# Reshaping a nanobody against a Bacillales nitroreductase

The target is a nitroreductase family protein from Bacillales. The site centres on a helix near its N-terminus, flanked by another helix end and a loop from later in the chain.

Target sequence: MRRINNTTKNIKESIDLLETMSNIVNVRHFESRSIPIKTLNLLFEAFSLGPSLANQQPWEIIEIEQEEVRKIVKATLDPFLTVGTTGGQSWLSSSPHVYLIINDLRRAEARIGQVGQVFSTQDTFAALQNLRIYAQIEGVGTSVVREFDTDLLKKELKIPDAYSPVAILAMGYSIDEPEIPPRFTFHEILHKGGVED

Starting nanobody: QVQLQESGGGLVQAGGSLRLSCAASGTNFNRYTYGWYRQAPGKERELVAGILRTGFPLYADSVKSRFTISRDNAKNTVYLQMNSLKPEDTAVYYCAAFRAGRSNLEYWGQGTQVTVSS

Structure prediction before any mutation:
């Protein structure tokens, strides 16, 4: 069992980690070149380190073959219409690496029934964030797509009923420098004793 | 590419104050984290204060409570307010800009001398 290490008194380490986190944005314009396999393995290792309820580790990850990415696109919802796009997030087709993250419903529900699906989804997104932080250190761009028709996605990819799709992950090297949107500071989100109406 | 220019150094008596400035040009100032490093003769360069894009500051224990780092995004400038100066604060002070990513991009200024006399 790994311990949490609280020896981050080195100001440089603190700055480097916070800087890494601050630069994480969804990247949607990727170079065609592949990520080295050693880097991919470390990214998924970082994912696997995520804590979960009762350590149940509900997640499974499907690597989507490039010729199958259109099935992913077909199921995605596009809140931002792209000229020439019919019903999907077509930019996914230009990503060199596409994954579908799913939860095993049997593990998710084993301890607490159907409410376990909510907790396992929360845990899976927390684990996914580990991957995204590590990717930023490696200069790998990431995007997470949650806007999809779950039933259509399961039909297109023949996902068994025992699994529930959680997120689509795209990875690659960014063609451009995506703008980092402004974020609230901790002063704006941390409240003492409660919140006001 | 970022270019950094420090100013505000000089000679001051112990217990005095100085304010260093670091003017940045050549890139989007708001995208970088900034730090002040110092190097005394014969010693390694050490980071004494950093400031994130959000304005959140971090300090080395040796200067905590005496130094204050700030940034003015409208003027593309980073400041280091140094109070209660001690002879051991004597060093060349360097401004640095960096961003984590594909490469560890770091840009450095030329430095400004701070000398604290007893």
């Amino acid at each position: 069992m790994r311990r949490i290490n609280n020896t981050t008194k080195n100001i440089k380490e603190s700055i480097d980690l916070l800087e890494t986190m601050s630069n994480i944005v969804n990247v949607r314009h990727f170079e065609s070149r592949s990520i080295p396999i050693k880097t991919l393995n470390l990214l998924f290792e970082a994912f696997s380190l995520g804590p979960s309820l009762a350590n149940q580790q509900p997640w499974e990850i499907i690597e989507i073959e490039q010729e199958e990415v259109r099935k992913i696109v077909k199921a995605t919802l596009d809140p931002f219409l792209t000229v020439g796009t019919t019903g999907g997030q077509s930019w996914l087709s230009s990503s060199p690496h596409v994954y579908l993250i799913i939860n095993d419903l049997r593990r998710a529900e084993a301890r607490i029934g159907q409410v376990g699906q909510v907790f396992s989804t929360q845990d899976t997104f927390a684990a996914l964030q580990n991957l995204r932080i590590y990717a930023q250190i490696e200069g790998v761009g990431t995007s997470v797509v949650r806007e999809f028709d779950t039933d259509l996605l399961k039909k297109e990819l023949k996902i068994p009923d025992a699994y529930s799709p959680v997120a689509i992950l795209a990875m690659g090297y960014s063609i451009d420098e995506p703008e980092i949107p402004p974020r609230f500071t901790f002063h704006e989100i941390l409240h003492k004793g409660g919140v006001e109406d | 590419q970022v270019q950094l220019q420090e100013s505000g150094g000089g000679l001051v008596q112990a217990g005095g104050s100085l304010r260093l400035s670091c003017a940045a040009s050549g890139t989007n100032f708001n995208r970088y984290t900034y730090g002040w490093y110092r190097q005394a003769p014969g010693k390694e360069r050490e980071l004494v204060a950093g400031i994130l894009r959000t304005g959140f500051p971090l300090y080395a224990d040796s200067v905590k409570s005496r130094f204050t780092i700030s940034r003015d995004n409208a003027k593309n400038t980073v400041y280091l307010q140094m109070n209660s100066l001690k002879p051991e604060d004597t060093a060349v002070y360097y401004c640095a800009a960096f961003r984590a990513g594909r490469s560890n991009l770091e840009y450095w200024g030329q430095g400004t001398q701070v000398t604290v006399s007893s």

All structures and binding outcomes here come from computation, not from measurement. Residues are numbered sequentially along each chain, without an antibody numbering scheme. Every change is made in the binder, on the best design so far, called the template.

## Trial 1: Leu52Arg

Problem: Leu52 in CDR2 rests against target Leu18. Is Leu52Arg beneficial, detrimental or neutral?

Solution: Detrimental, by prediction. No reliable binding pose emerges, probably because a long, charged side chain suits this hydrophobic spot poorly.

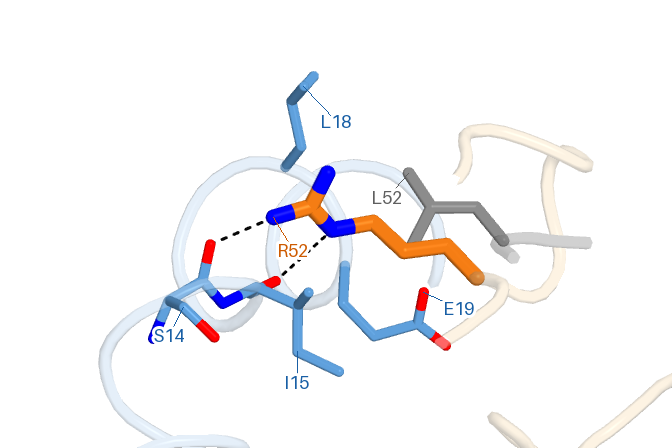
Leu52Arg near target Ile15, Leu18 and Glu19, with the old side chain gray, the new one orange and target residues blue. Here and below, any dashes link polar atoms that lie close in one sampled model; the text follows the consensus of the predictions, so the two can differ.

## Trial 2: Arg31Ser/Arg53Leu

Problem: Arg31 in CDR1 forms a salt bridge with target Glu177. Arg53 in CDR2 hydrogen-bonds to target Ser22 and touches Ile180. Is Arg31Ser/Arg53Leu affinity-enhancing, affinity-reducing or neutral?

Solution: It is predicted to reduce affinity, and the binder's placement becomes uncertain. Losing either arginine's polar contacts could be responsible.

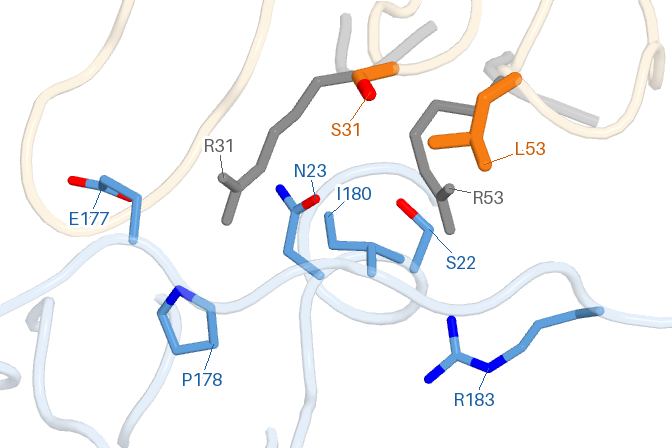
Arg31Ser/Arg53Leu with target Ser22, Asn23, Glu177 and Ile180.

## Trial 3: Leu58Tyr

Problem: Leu58 in CDR2 lies against target Ser14 and Ile15. Does binding rise after Leu58Tyr?

Solution: No, predicted binding falls, with no dependable pose. The rigid ring may fit the helix less well than leucine.

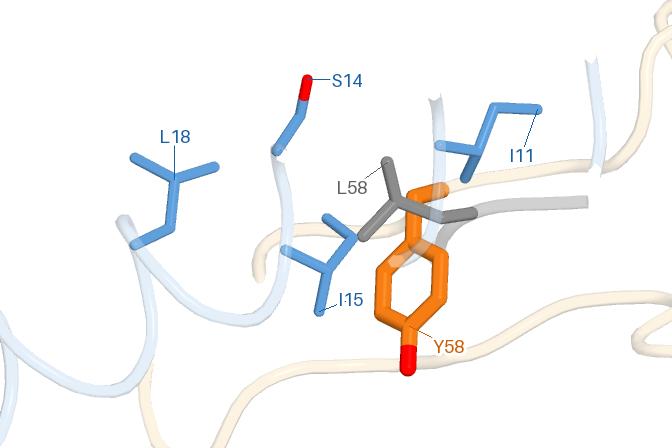
Leu58Tyr beside target Ile11, Ser14, Ile15 and Leu18.

## Trial 4: Leu58Val/Gly101Glu

Problem: Leu58 covers target Ser14 and Ile15, while Gly101 in CDR3 grazes target Gln136 through Gly139. Would Leu58Val/Gly101Glu compromise the binder's hold?

Solution: Yes, the modelled hold suffers, and the pose is unresolved. Valine may lack reach, or glutamate may be repelled by target Glu138.

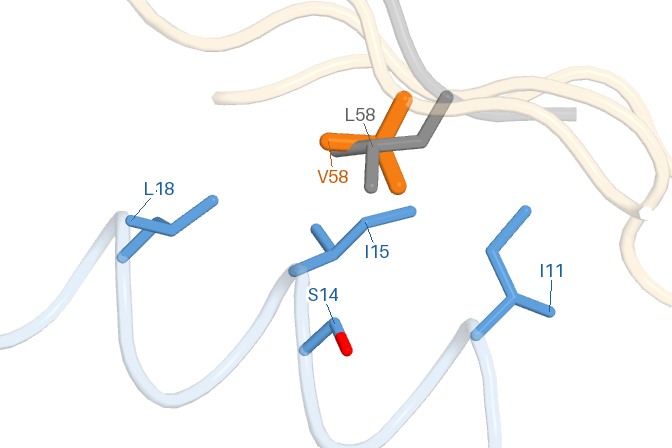
Leu58Val beside target Ile11, Ser14, Ile15 and Leu18.

## Trial 5: Leu52Tyr/Phe98Lys

Problem: Leu52 touches target Leu18, and Phe98 in CDR3 touches target Ile15. Does Leu52Tyr/Phe98Lys help, hurt or do neither?

Solution: It hurts in the model, leaving no convincing complex. Either added bulk or added charge could disturb the hydrophobic packing.

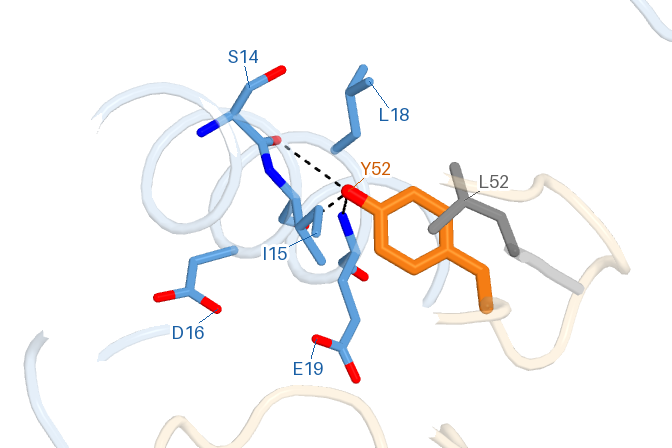
Leu52Tyr near target Ile15, Leu18 and Glu19.

## Trial 6: Thr54Gly/Tyr59Phe

Problem: In CDR2, Thr54 has no lasting target contact, and Tyr59 only brushes target Ile11. Which label fits Thr54Gly/Tyr59Phe: beneficial, detrimental or neutral?

Solution: Detrimental, as computed, with no settled pose. The contacts do not explain this result.

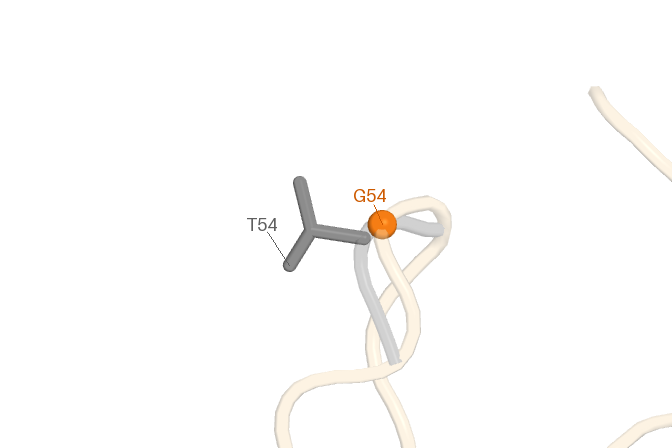
Thr54Gly, with no target residue close enough to draw.

## Trial 7: Arg99Tyr

Problem: Arg99 in CDR3 makes a salt bridge with target Glu177. Classify Arg99Tyr as affinity-enhancing, affinity-reducing or neutral.

Solution: Affinity-reducing, by prediction. The binder cannot be placed reliably, suggesting that the charge pair helps anchor it.

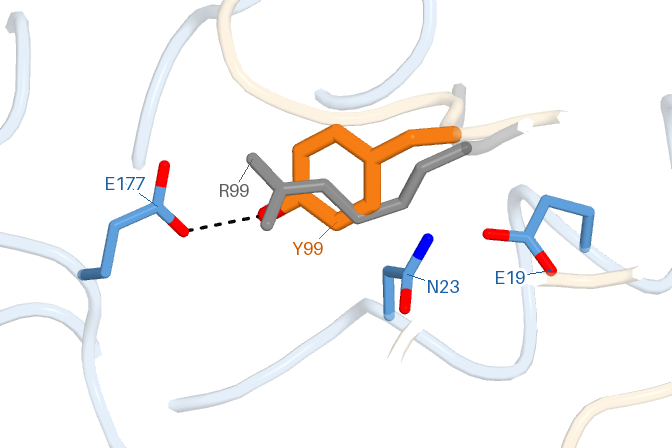
Arg99Tyr with target Glu19, Asn23 and Glu177.

## Trial 8: Leu52Lys/Phe98Ile

Problem: Leu52 and Phe98 meet target Leu18 and Ile15, respectively. Determine whether binding rises after Leu52Lys/Phe98Ile.

Solution: No, computed binding falls, and no clear pose remains. Lysine may repeat arginine's mismatch at position 52, though losing the ring at 98 could also matter.

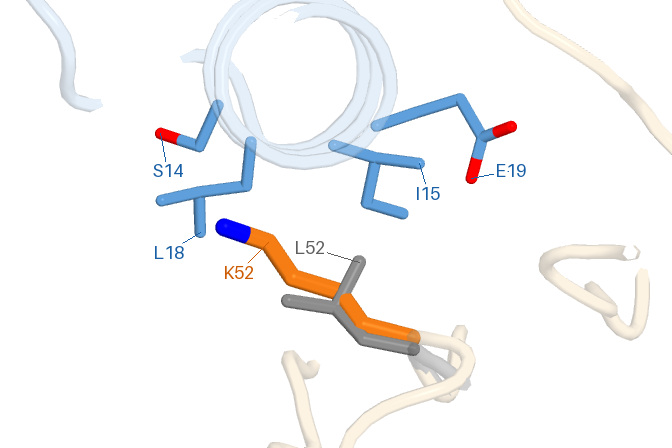
Leu52Lys laid onto the earlier design's pose, near target Ile15, Leu18 and Glu19.

## Trial 9: Phe98Trp/Arg102Pro

Problem: In CDR3, Phe98 contacts target Ile15, and Arg102 sits near the like charge of target Arg33. Would Phe98Trp/Arg102Pro loosen the hold?

Solution: Unlikely; the predicted hold tightens greatly, and this design becomes the template. Trp98 lies against target Lys12 and hydrogen-bonds to Asp16, while Pro102 rests on target Glu138 and Gly139. Binder Leu52 gains contact with target Ile15, and binder Ala100 with target Glu19, although Arg53 loses its bond to the target's Ser22 backbone.

Tryptophan supplies a hydrogen-bond donor that phenylalanine lacks. Proline removes a likely repulsion and may stiffen the loop. Either change, or both, could account for the gain.

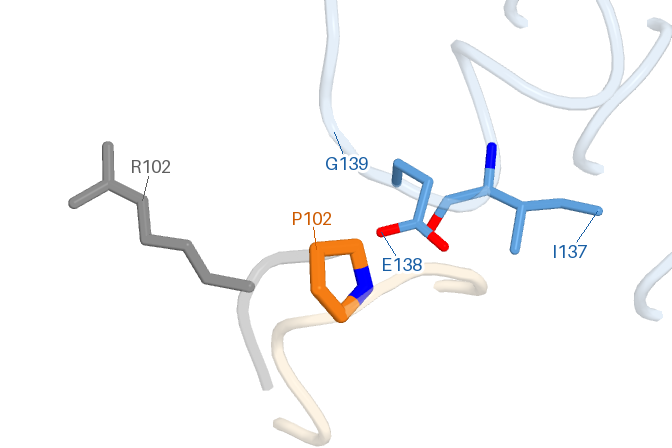
Arg102Pro near target Ile137, Glu138 and Gly139, with the old binder laid onto the new pose.

## Trial 10: Arg31Leu/Thr54Ile

Problem: Arg31 now touches target Glu177 and hydrogen-bonds to the backbone of Glu177 and Pro178. Thr54 skims target Ser22. Rate Arg31Leu/Thr54Ile: helps, hurts or neutral?

Solution: It helps in the model, and both changes enter the template. Leu31 still touches Glu177, without the hydrogen bonds, and Ile54 has no consistent partner. Target Glu19 gains a backbone hydrogen bond from binder Arg53 and loses one from Ala100. These contacts do not clearly explain the improvement.

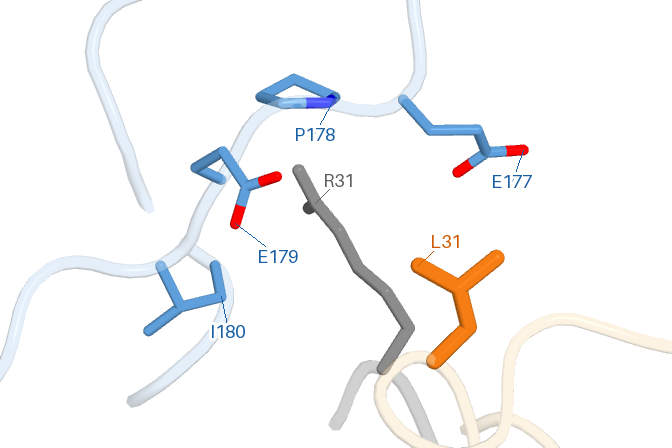
Arg31Leu beside target Glu177, Pro178, Glu179 and Ile180.

## Trial 11: Leu52Glu/Leu58Val

Problem: Both leucines now contact target Ile15 and Leu18, with Leu52 also reaching target Glu19 and Leu58 reaching target Ser14. Is Leu52Glu/Leu58Val beneficial, detrimental or neutral?

Solution: Strongly detrimental, by prediction, with no trustworthy pose. Glutamate would bring like charge near Glu19, and valine may leave the hydrophobic patch less covered.

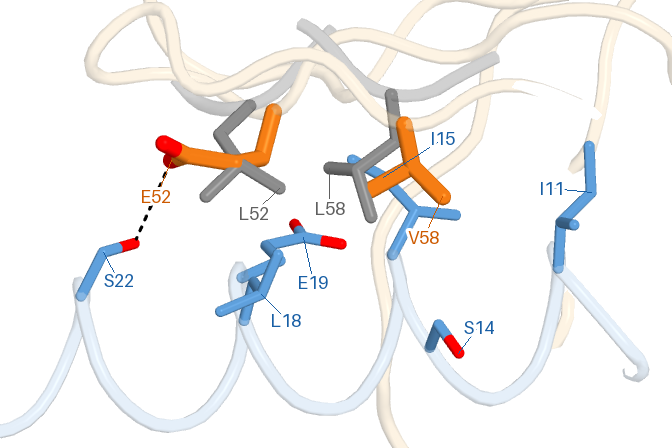
Leu52Glu/Leu58Val facing target Ser14, Ile15, Leu18 and Glu19.

## Trial 12: Ala100Val

Problem: Ala100 in CDR3 sits against target Glu19. Does Ala100Val enhance affinity, reduce it or leave it unchanged?

Solution: It enhances predicted affinity and joins the template. Val100 touches target Asp16 as well as Glu19. Its extra methyl groups probably fill space between these residues, about one helical turn apart.

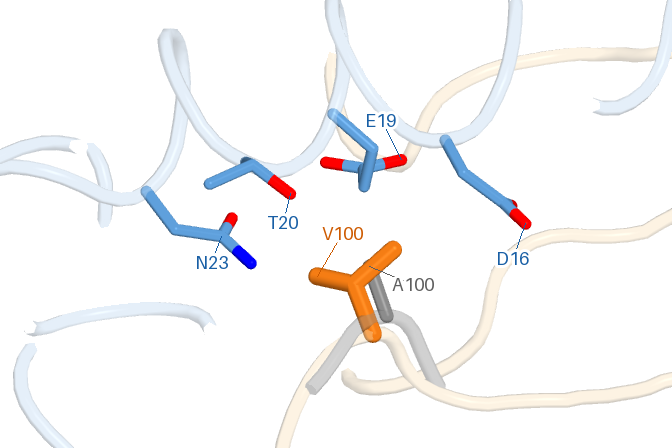
Ala100Val with target Asp16, Glu19, Thr20 and Asn23.

## Trial 13: Leu58Tyr/Val100Leu

Problem: Leu58 covers target Ser14, Ile15 and Leu18, while Val100 spans target Asp16 and Glu19. Does binding rise after Leu58Tyr/Val100Leu?

Solution: No, modelled binding falls sharply. Tyr58 keeps leucine's partners, adds target Ile11 and hydrogen-bonds to Lys9, but Leu100 retains only Asp16. Binder Arg53 gains contact with target Asn23, while Leu52 loses target Ile15 and binder Glu106 loses its salt bridge to target Lys12. The larger side chains may displace their neighbours, costing more than the new contacts repay.

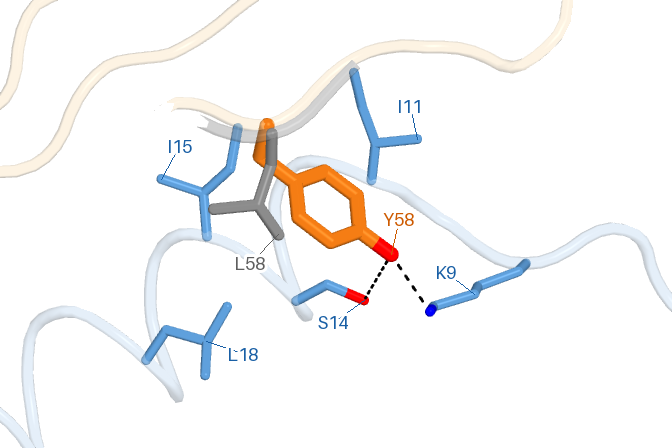
Leu58Tyr with target Lys9, Ile11, Ser14, Ile15 and Leu18.

## Trial 14: Gly50Asp/Ile54Val

Problem: In CDR2, Gly50 lightly touches target Ile11 and Ile15, and Ile54 now leans on target Ile180. Would Gly50Asp/Ile54Val compromise the hold?

Solution: Yes, severely, in the prediction, and the pose becomes unclear. Aspartate may force charge into a tight hydrophobic space, though shortening Ile54 could contribute.

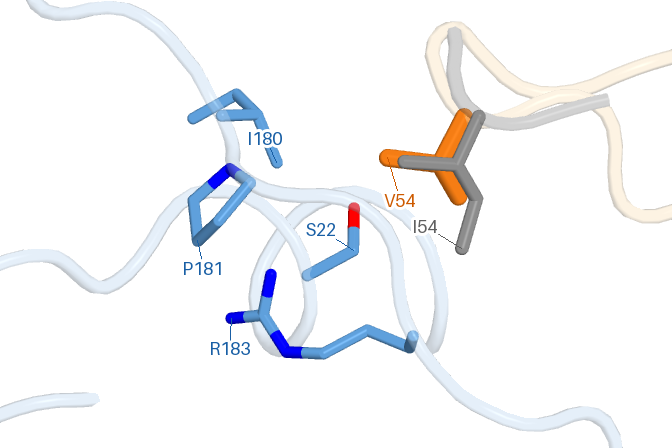
Ile54Val laid onto the earlier design's pose, near target Ser22, Ile180, Pro181 and Arg183.

## Trial 15: Leu52Asp

Problem: Leu52 nestles among target Ile15, Leu18 and Glu19. Does Leu52Asp help, hurt or do neither?

Solution: It hurts badly in the model, leaving no credible pose. Aspartate probably sacrifices hydrophobic packing and repels Glu19. The earlier variants here are also consistent with a preference for a medium-sized, nonpolar side chain.

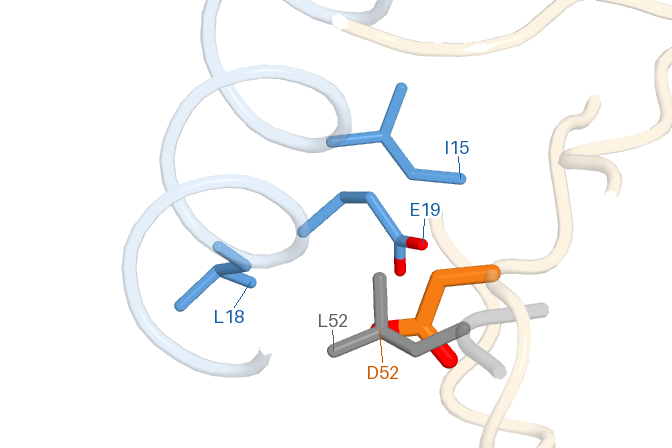
Leu52Asp beside target Ile15, Leu18 and Glu19.

## Trial 16: Thr33Lys

Problem: Thr33 in CDR1 hydrogen-bonds to target Glu19. Choose a label for Thr33Lys: beneficial, detrimental or neutral.

Solution: Strongly detrimental, as computed, with no well-defined pose. Although its charge complements Glu19, lysine is probably too long for the space threonine occupies.

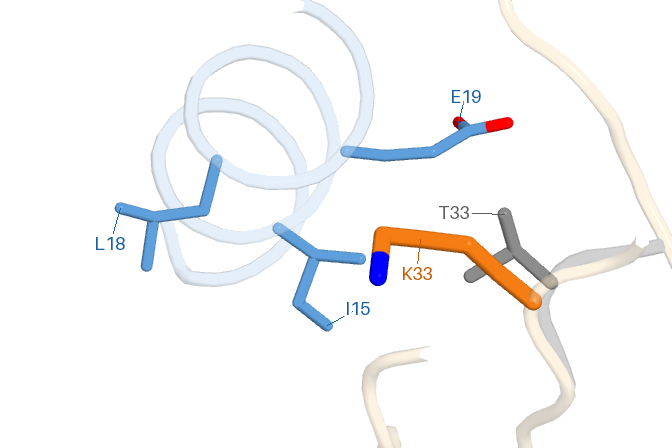
Thr33Lys beside target Ile15, Leu18 and Glu19.

## The final design and what the target favors

The best design comes from trial 12 and carries Arg31Leu/Thr54Ile/Phe98Trp/Ala100Val/Arg102Pro. It is predicted to bind far better than the start, with a confidently modelled interface.

Final nanobody: QVQLQESGGGLVQAGGSLRLSCAASGTNFNLYTYGWYRQAPGKERELVAGILRIGFPLYADSVKSRFTISRDNAKNTVYLQMNSLKPEDTAVYYCAAWRVGPSNLEYWGQGTQVTVSS

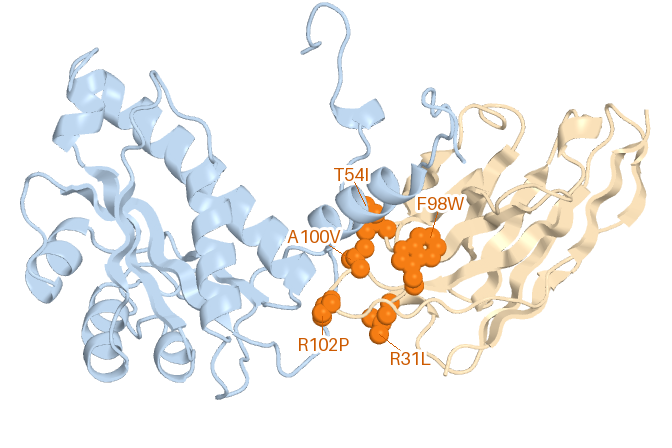
The final complex, with the target pale blue, the binder pale orange and side chains that differ from the start as orange spheres.

The predictions favor aliphatic side chains over the target's hydrophobic strip of Ile11, Ile15 and Leu18. Binder Leu52 and Leu58 cover it, joined by framework Leu47 and the ring of Phe56, neither of which is varied here.

On the helix's polar side, they favor closely fitting partners: a short hydrogen-bond donor at binder position 33 for target Glu19, an aromatic donor at 98 for Asp16, and compact valine at 100 touching both. Binder Arg53 hydrogen-bonds to target Glu19 and Asn23, while Arg99 and Glu106 supply opposite charges to target Glu177 and Lys12, respectively. Nonpolar Leu31, Ile54 and Pro102 meet the flanking target segments, although their individual contributions are not isolated.

The predictions argue against charge at binder position 52, tyrosine at 58, lysine at 33 and losing the salt bridge at 99. Aspartate at 50, valine at 58 and leucine at 100 also look unfavorable, but that evidence comes only from paired changes.